User: The target is an alpha/beta fold hydrolase from Chryseobacterium, and the binder is a 66-residue minibinder.

Target sequence: EKMVVASAFYKRSGMIDGFFEGMQEATFDTMPEPFKINFLNLNPDFSKLENLFDKDCKRMQTFEDWDDEVLTSVHSPVLFISGDKDVMKPEHTVAMWRLVKNSQLMILPATHGTYMMADFDGSMDVDLIDFTVKEIENFLNK

Starting binder: LSEPEIEIPDDDGVNMPAFIVIYLEDGNYVLEVYPWNSDKFVFRVVAKSTTEALDTFYEEFDEKRR

Predicted complex (target, then binder):
Amino acid sequence: EKMVVASAFYKRSGMIDGFFEGMQEATFDTMPEPFKINFLNLNPDFSKLENLFDKDCKRMQTFEDWDDEVLTSVHSPVLFISGDKDVMKPEHTVAMWRLVKNSQLMILPATHGTYMMADFDGSMDVDLIDFTVKEIENFLNK
Amino acid sequence: LSEPEIEIPDDDGVNMPAFIVIYLEDGNYVLEVYPWNSDKFVFRVVAKSTTEALDTFYEEFDEKRR
């Protein structure tokens, strides 16, 4: 069946430099300010945010690369979507698109998820989101 | 389908560092949220439109943060 895959990566090398090192060393109190600001903007309930942050950091610390075969074995049509300012490199999304033979690609002028959801401060790029939703539905319905 | 159908497995977490998969099933839009280091979703919704699925996810995420 057709599917849309948004904001994915499959290898550690696909993330921006320092991403995993930042996750390994992070505690909520010692986290680099850009990461802390992102979490606080998304989840203003501070105590719940600390618990979720700790779970996410622990999960990311244990990430292991997926084999290319996971992607090359996909024969169903796929649409890959990511933001050009997300934490995965655009080159990585392109590589995933090349590995899935029956796939298409959208790299949008956006950060993590903001091409289809509100930003951390609640602001929405309504025109971009509307475009993304229309393209998702066009892809799925063809 | 008159309202979105939601499934949240029993691990009490909706994690924002995640990828999203969207597909059609029986004429409805399915949206699944996967933590990056996982092949198991932490949130799933079936809805009549992509917009409704996304709105439902956003509303559920807000409520879990309380």

What is the site like?

Advisor: It is largely hydrophobic, with an exposed strand edge. On the binder's second strand, I20 and I22 form backbone hydrogen bonds with target A6 and V4. The binder's helix lies against target M116, M117, V133 and E137, while its loops reach target F9, D56 and R59. Every structure and change in binding here is computed rather than measured. Each variant is compared with the best design so far, the reference.

User: What do the binder mutations V21T and T51I do?

Advisor: The variant scores level with the start. On the second strand, threonine rests against target M3 as valine does. On the helix, isoleucine makes fuller contact with target V133, to no evident benefit.

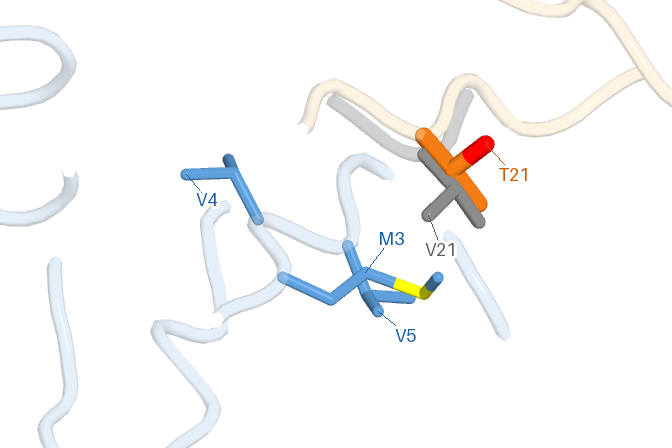
V21T beside target M3, V4 and V5, with the old side chain gray, the new one orange and target residues blue. Each close-up shows one of several predicted models, with close polar atoms joined by dashes; only those that persist from model to model count as bonds in the text.

User: And I20V with W36P?

Advisor: Computed binding holds steady, so the start remains the reference. Valine keeps the backbone pairing with target A6. The loop tryptophan bonds to the backbone of target S7 and fills a pocket including F9, M15, F19 and M60, whereas proline reaches only F9, M60 and F63. New contacts from binder V14 and N15 to target D56 may compensate.

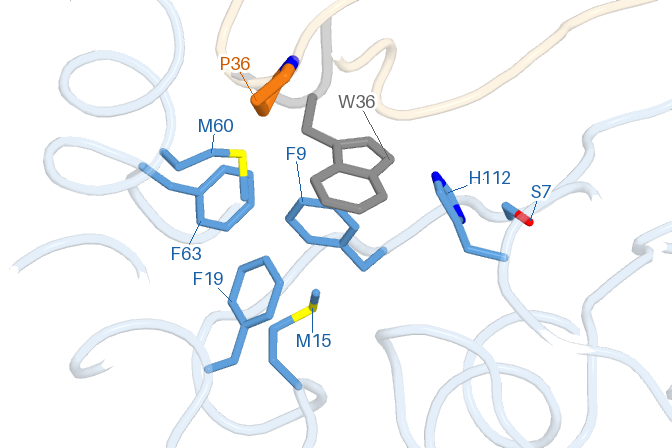
W36P among target S7, F9, M15, F19, M60 and F63.

User: What about N15F?

Advisor: It is predicted to bind better and becomes the reference. In this binder loop, asparagine only leans on target D56. Phenylalanine meets target M31, F35, L52 and F53, while its backbone hydrogen-bonds to D56. The ring plausibly suits this nonpolar patch better than a polar amide does.

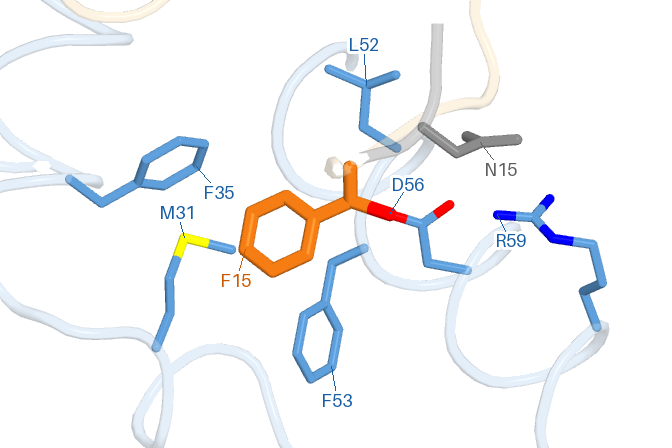
N15F with target M31, F35, L52, F53 and D56.

User: How does I20V do alone?

Advisor: It is predicted to be harmless, with no gain to carry forward. The shorter side chain loses touch with target M116, but the strand's bond to target A6 survives, as it needs only backbone atoms.

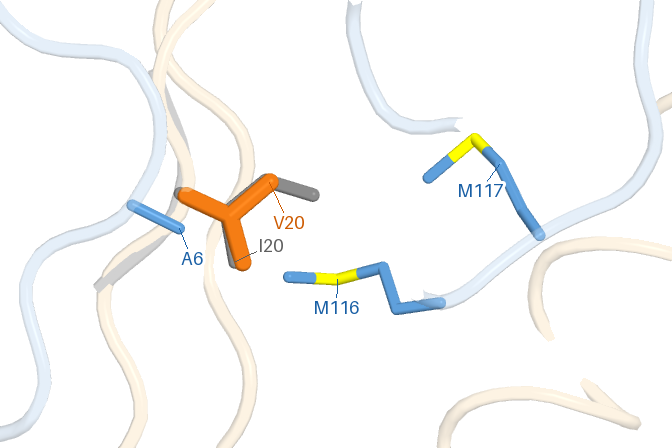
I20V near target A6, M116 and M117.

User: And D12E together with F15P?

Advisor: The variant scores about the same, and the reference stays. Either acid at loop position 12 forms a salt bridge with target K55. Proline gives up the ring's hydrophobic contacts and merely grazes target D56 and R59. The contacts don't explain why that loss is tolerated.

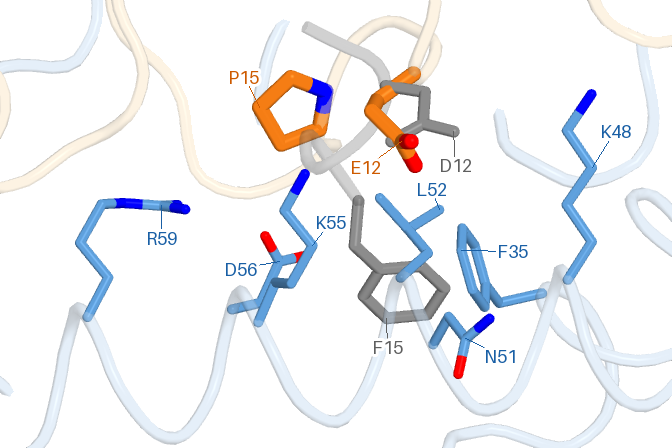
F15P and D12E with target F35, L52, K55, D56 and R59.

User: What happens with W36G?

Advisor: Computed binding is essentially unchanged, so the reference keeps its tryptophan. Glycine all but vacates the pocket around target F9 and M60. Meanwhile, binder M16 settles against target C57, and binder P17 against target F19 and V87, which may offset the loss.

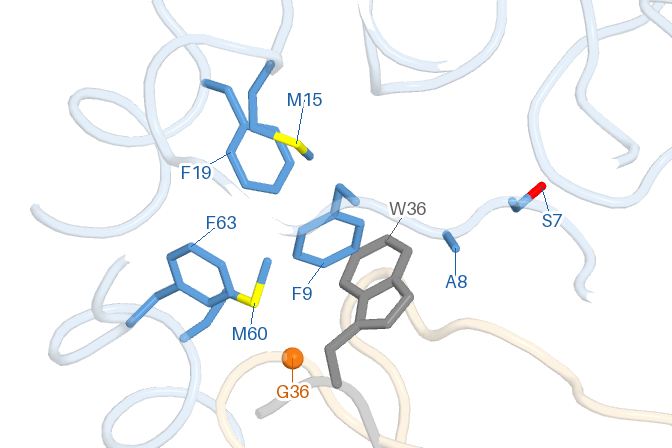
W36G among target S7, F9, M15, F19, M60 and F63.

User: And W36P by itself?

Advisor: It also ties with the reference and is not kept. Proline covers target F9, M60 and F63 in place of tryptophan's broader footprint, and binder P17 again picks up target F19. Even a residue with extensive contacts can apparently be replaceable.

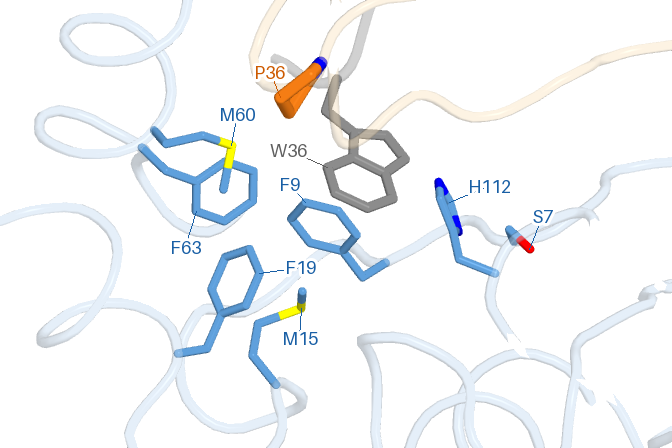
W36P with target F9, M15, F19, M60, F63 and H112.

User: What does E63I do?

Advisor: It is computed to be neutral and is left behind. Near the end of the binder's helix, glutamate only brushes target L42, while isoleucine lies against target F39. That hydrophobic contact may be too peripheral to matter.

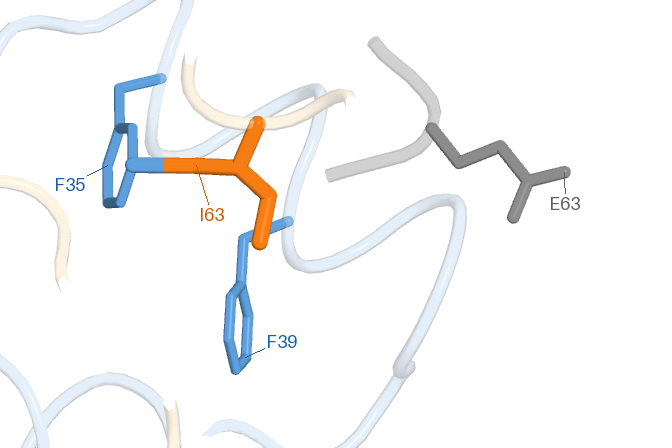
E63I near target F35 and F39, with the old binder laid onto the new pose.

User: And R66Y?

Advisor: Predicted binding stays where it is, as does the reference. Arginine at the binder's last position has no lasting partner, and tyrosine finds target F35, N38 and F120. Chain ends tend to be mobile, which could limit the value of such packing.

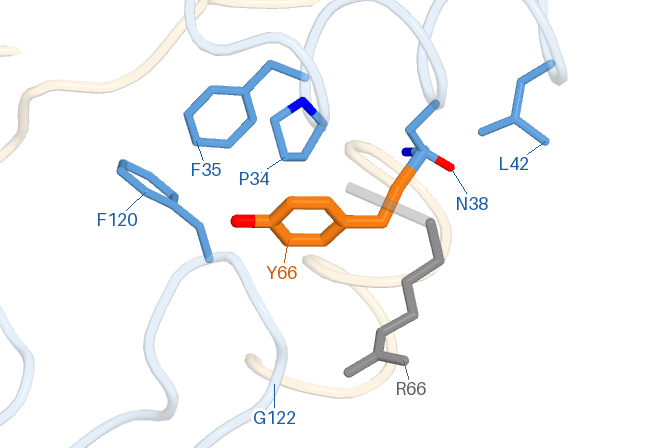
R66Y beside target F35, N38 and F120.

User: How about P17F?

Advisor: Computed binding goes up, and this variant becomes the reference. The loop proline hardly reaches target H112. Phenylalanine nestles against target M23, D56 and M60, with a backbone hydrogen bond to D56. It offers both a larger nonpolar surface and the backbone NH that proline lacks, and either may help. The pose also shifts, bringing binder F15 onto target L49 and binder M16 onto target F120.

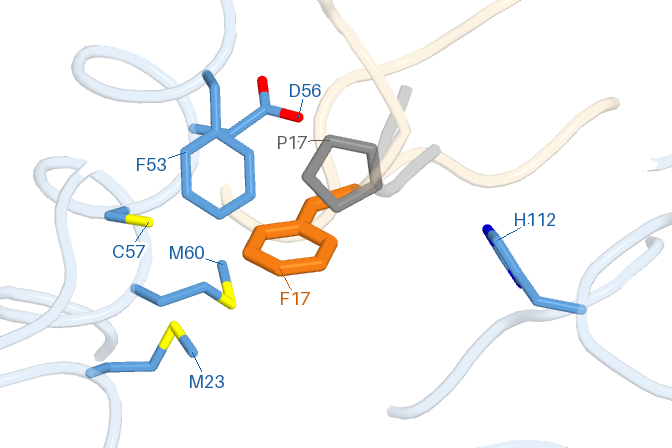
P17F with target M23, D56, M60 and H112.

User: What about F15K with I22N?

Advisor: The pair is predicted to bind far worse and is dropped. In the reference, binder F15 sits among target F39, L49, L52, F53 and F120, and binder I22 pairs with target V4 while touching I136. The variant cannot be placed reliably, so its contacts are unknown. Burying a charge and an amide in nonpolar surroundings is probably costly, but neither mutation can be singled out.

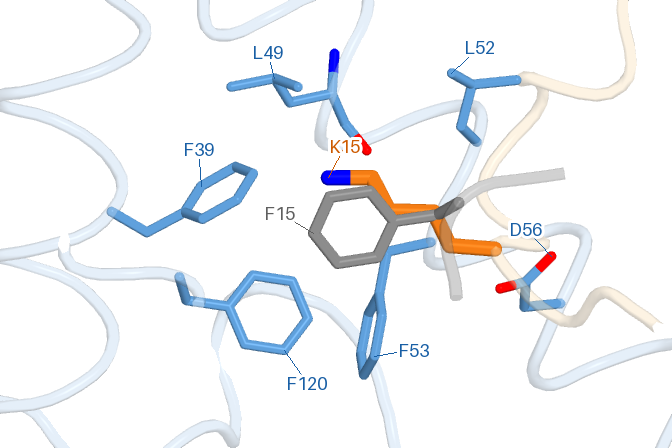
F15K laid onto the earlier design's pose, near target F39, L49, L52, F53 and F120.

User: And F19S with L54F?

Advisor: This variant scores above the reference and replaces it. On the binder's second strand, serine trades phenylalanine's packing against target A8 for a hydrogen bond to the backbone of target S7. On the helix, F54 keeps leucine's contact with target M116 and extends to V133 and I136. The gain could come from the polar bond, the fuller packing or both.

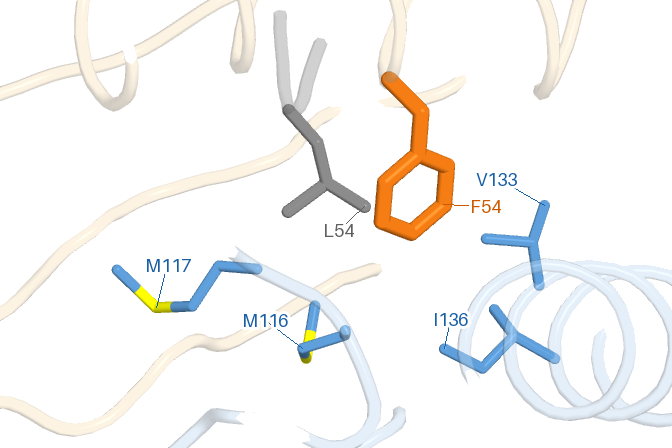
L54F against target M116, M117, V133 and I136.

User: What do F15G and F57I do?

Advisor: Computed binding goes down sharply, so the reference stands. Glycine has no side chain to cover target M31, F39, L49, L52 and F53, and nearby binder F17 loses its backbone bond to target D56. On the helix, isoleucine fails to hold phenylalanine's contact with target M117. Lost hydrophobic burial is the likely cause, though the earlier tolerance of proline cautions against blaming position 15 alone.

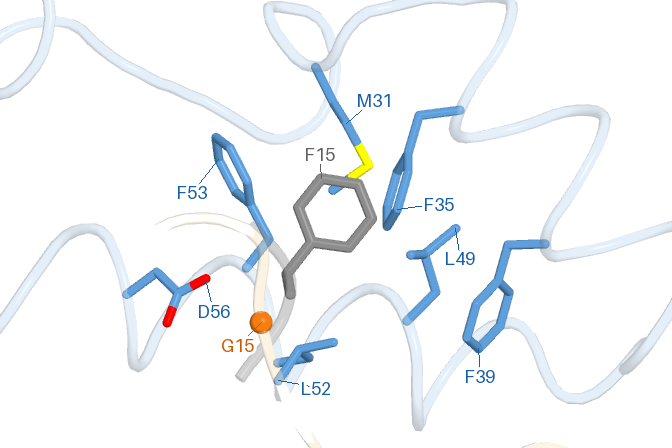
F15G among target M31, F39, L49, L52, F53 and D56.

User: And P35L?

Advisor: It is predicted to be harmful and is not kept. Either residue, on the binder's third strand, touches target R59. Farther off, binder F15 loses target F39 and L49, and binder A18 loses its backbone bond to target H112. Proline's rigidity may help position that part of the binder.

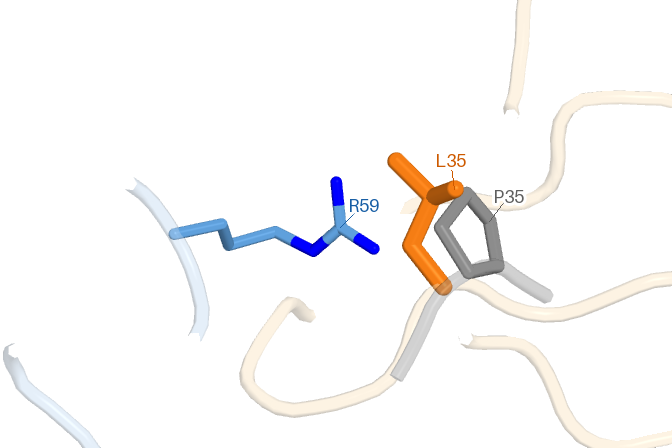
P35L next to target R59.

User: How does Y58L with K64D fare?

Advisor: It scores on a par with the reference, which stays. On the helix, tyrosine's bond to the backbone of target M116 and its contact with M124 give way to leucine packing against target M117, perhaps an even trade. In the binder's tail, both lysine and aspartate only skim target N43.

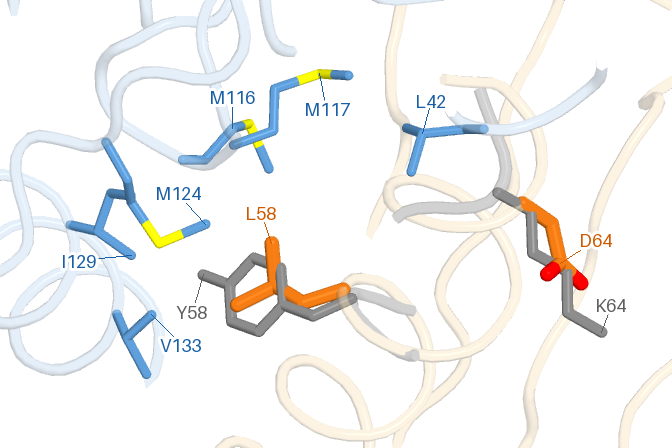
Y58L and K64D with target L42, M116, M117 and M124.

User: What about S19V?

Advisor: It is computed to be unfavorable, so serine stays. Valine rests against target S7 and A8 but has no hydroxyl to bond with the S7 backbone. As this mutation comes alone, it suggests that the hydrogen bond is worth more here than nonpolar contact.

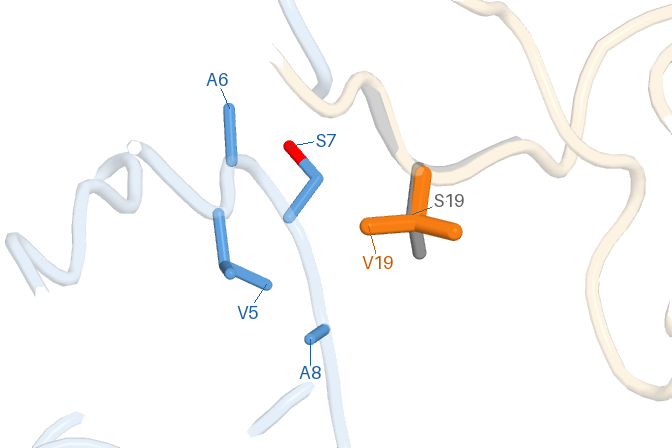
S19V alongside target V5, A6, S7 and A8.

User: And T50H with D62L?

Advisor: Together they are predicted to be helpful, giving a new reference. Both lie on the binder's helix. Threonine touches and hydrogen-bonds to target E137, whereas histidine bonds to the backbone of target V133 and spreads across V133, I136 and E137. Leucine keeps aspartate's contact with target M117 but gives up its packing and hydrogen bond with A118. Histidine's reach may help, as may removing a charge beside a methionine, but their shares can't be separated.

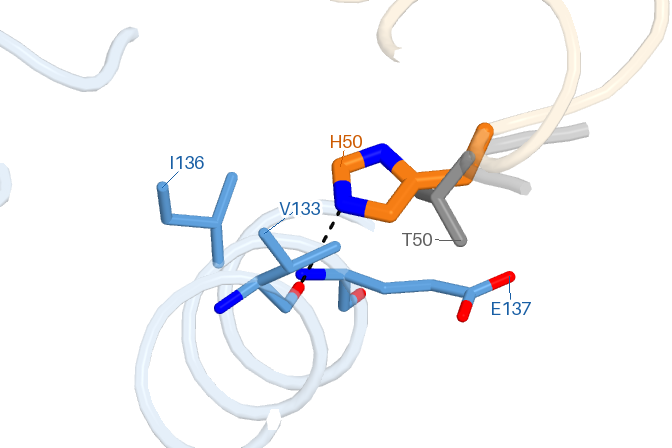
T50H with target V133, I136 and E137.

User: Which design comes out best overall?

Advisor: The one carrying N15F, P17F, F19S, T50H, L54F and D62L. It is predicted to bind far better than the start, and its interface is modelled with confidence.

Its sequence: LSEPEIEIPDDDGVFMFASIVIYLEDGNYVLEVYPWNSDKFVFRVVAKSHTEAFDTFYEEFLEKRR

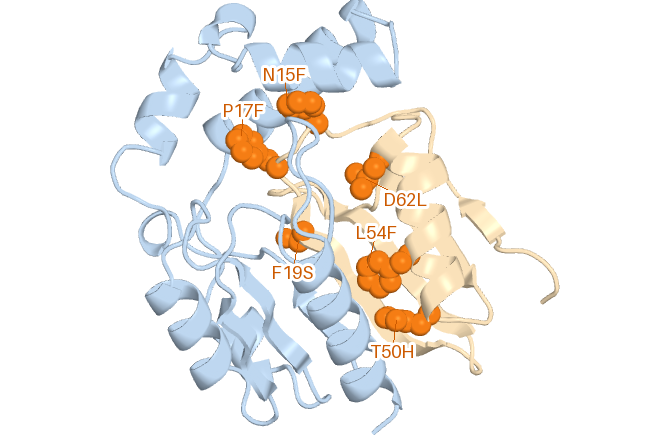
The whole final complex, with the target pale blue, the binder pale orange and side chains that differ from the start as orange spheres.

User: So what does this target want from a binder?

Advisor: The predictions favor a paired strand flanked by hydrophobic packing. Binder I20 and I22 hold the backbone pairing with target A6 and V4, and valine also serves at 20. Next to them, position 19 favors a small hydrogen-bonding side chain aimed at the backbone of target S7.

In the binder's loop, phenylalanine is favored at 15, facing target M31, F35, L49 and L52, and at 17, facing target M23 and M60. Along the helix, the favored set is binder H50 and F54 near target V133, with binder F57 and L62 on target M117, though that evidence comes from paired mutations.

The predictions argue against valine at binder position 19, leucine in place of P35, polar residues at 15 and 22 together, and removing the rings at 15 and 57 together. They are largely indifferent to shrinking binder W36 or adding packing at 63 and 66, so the extent of a residue's contacts is by itself a poor guide to its value.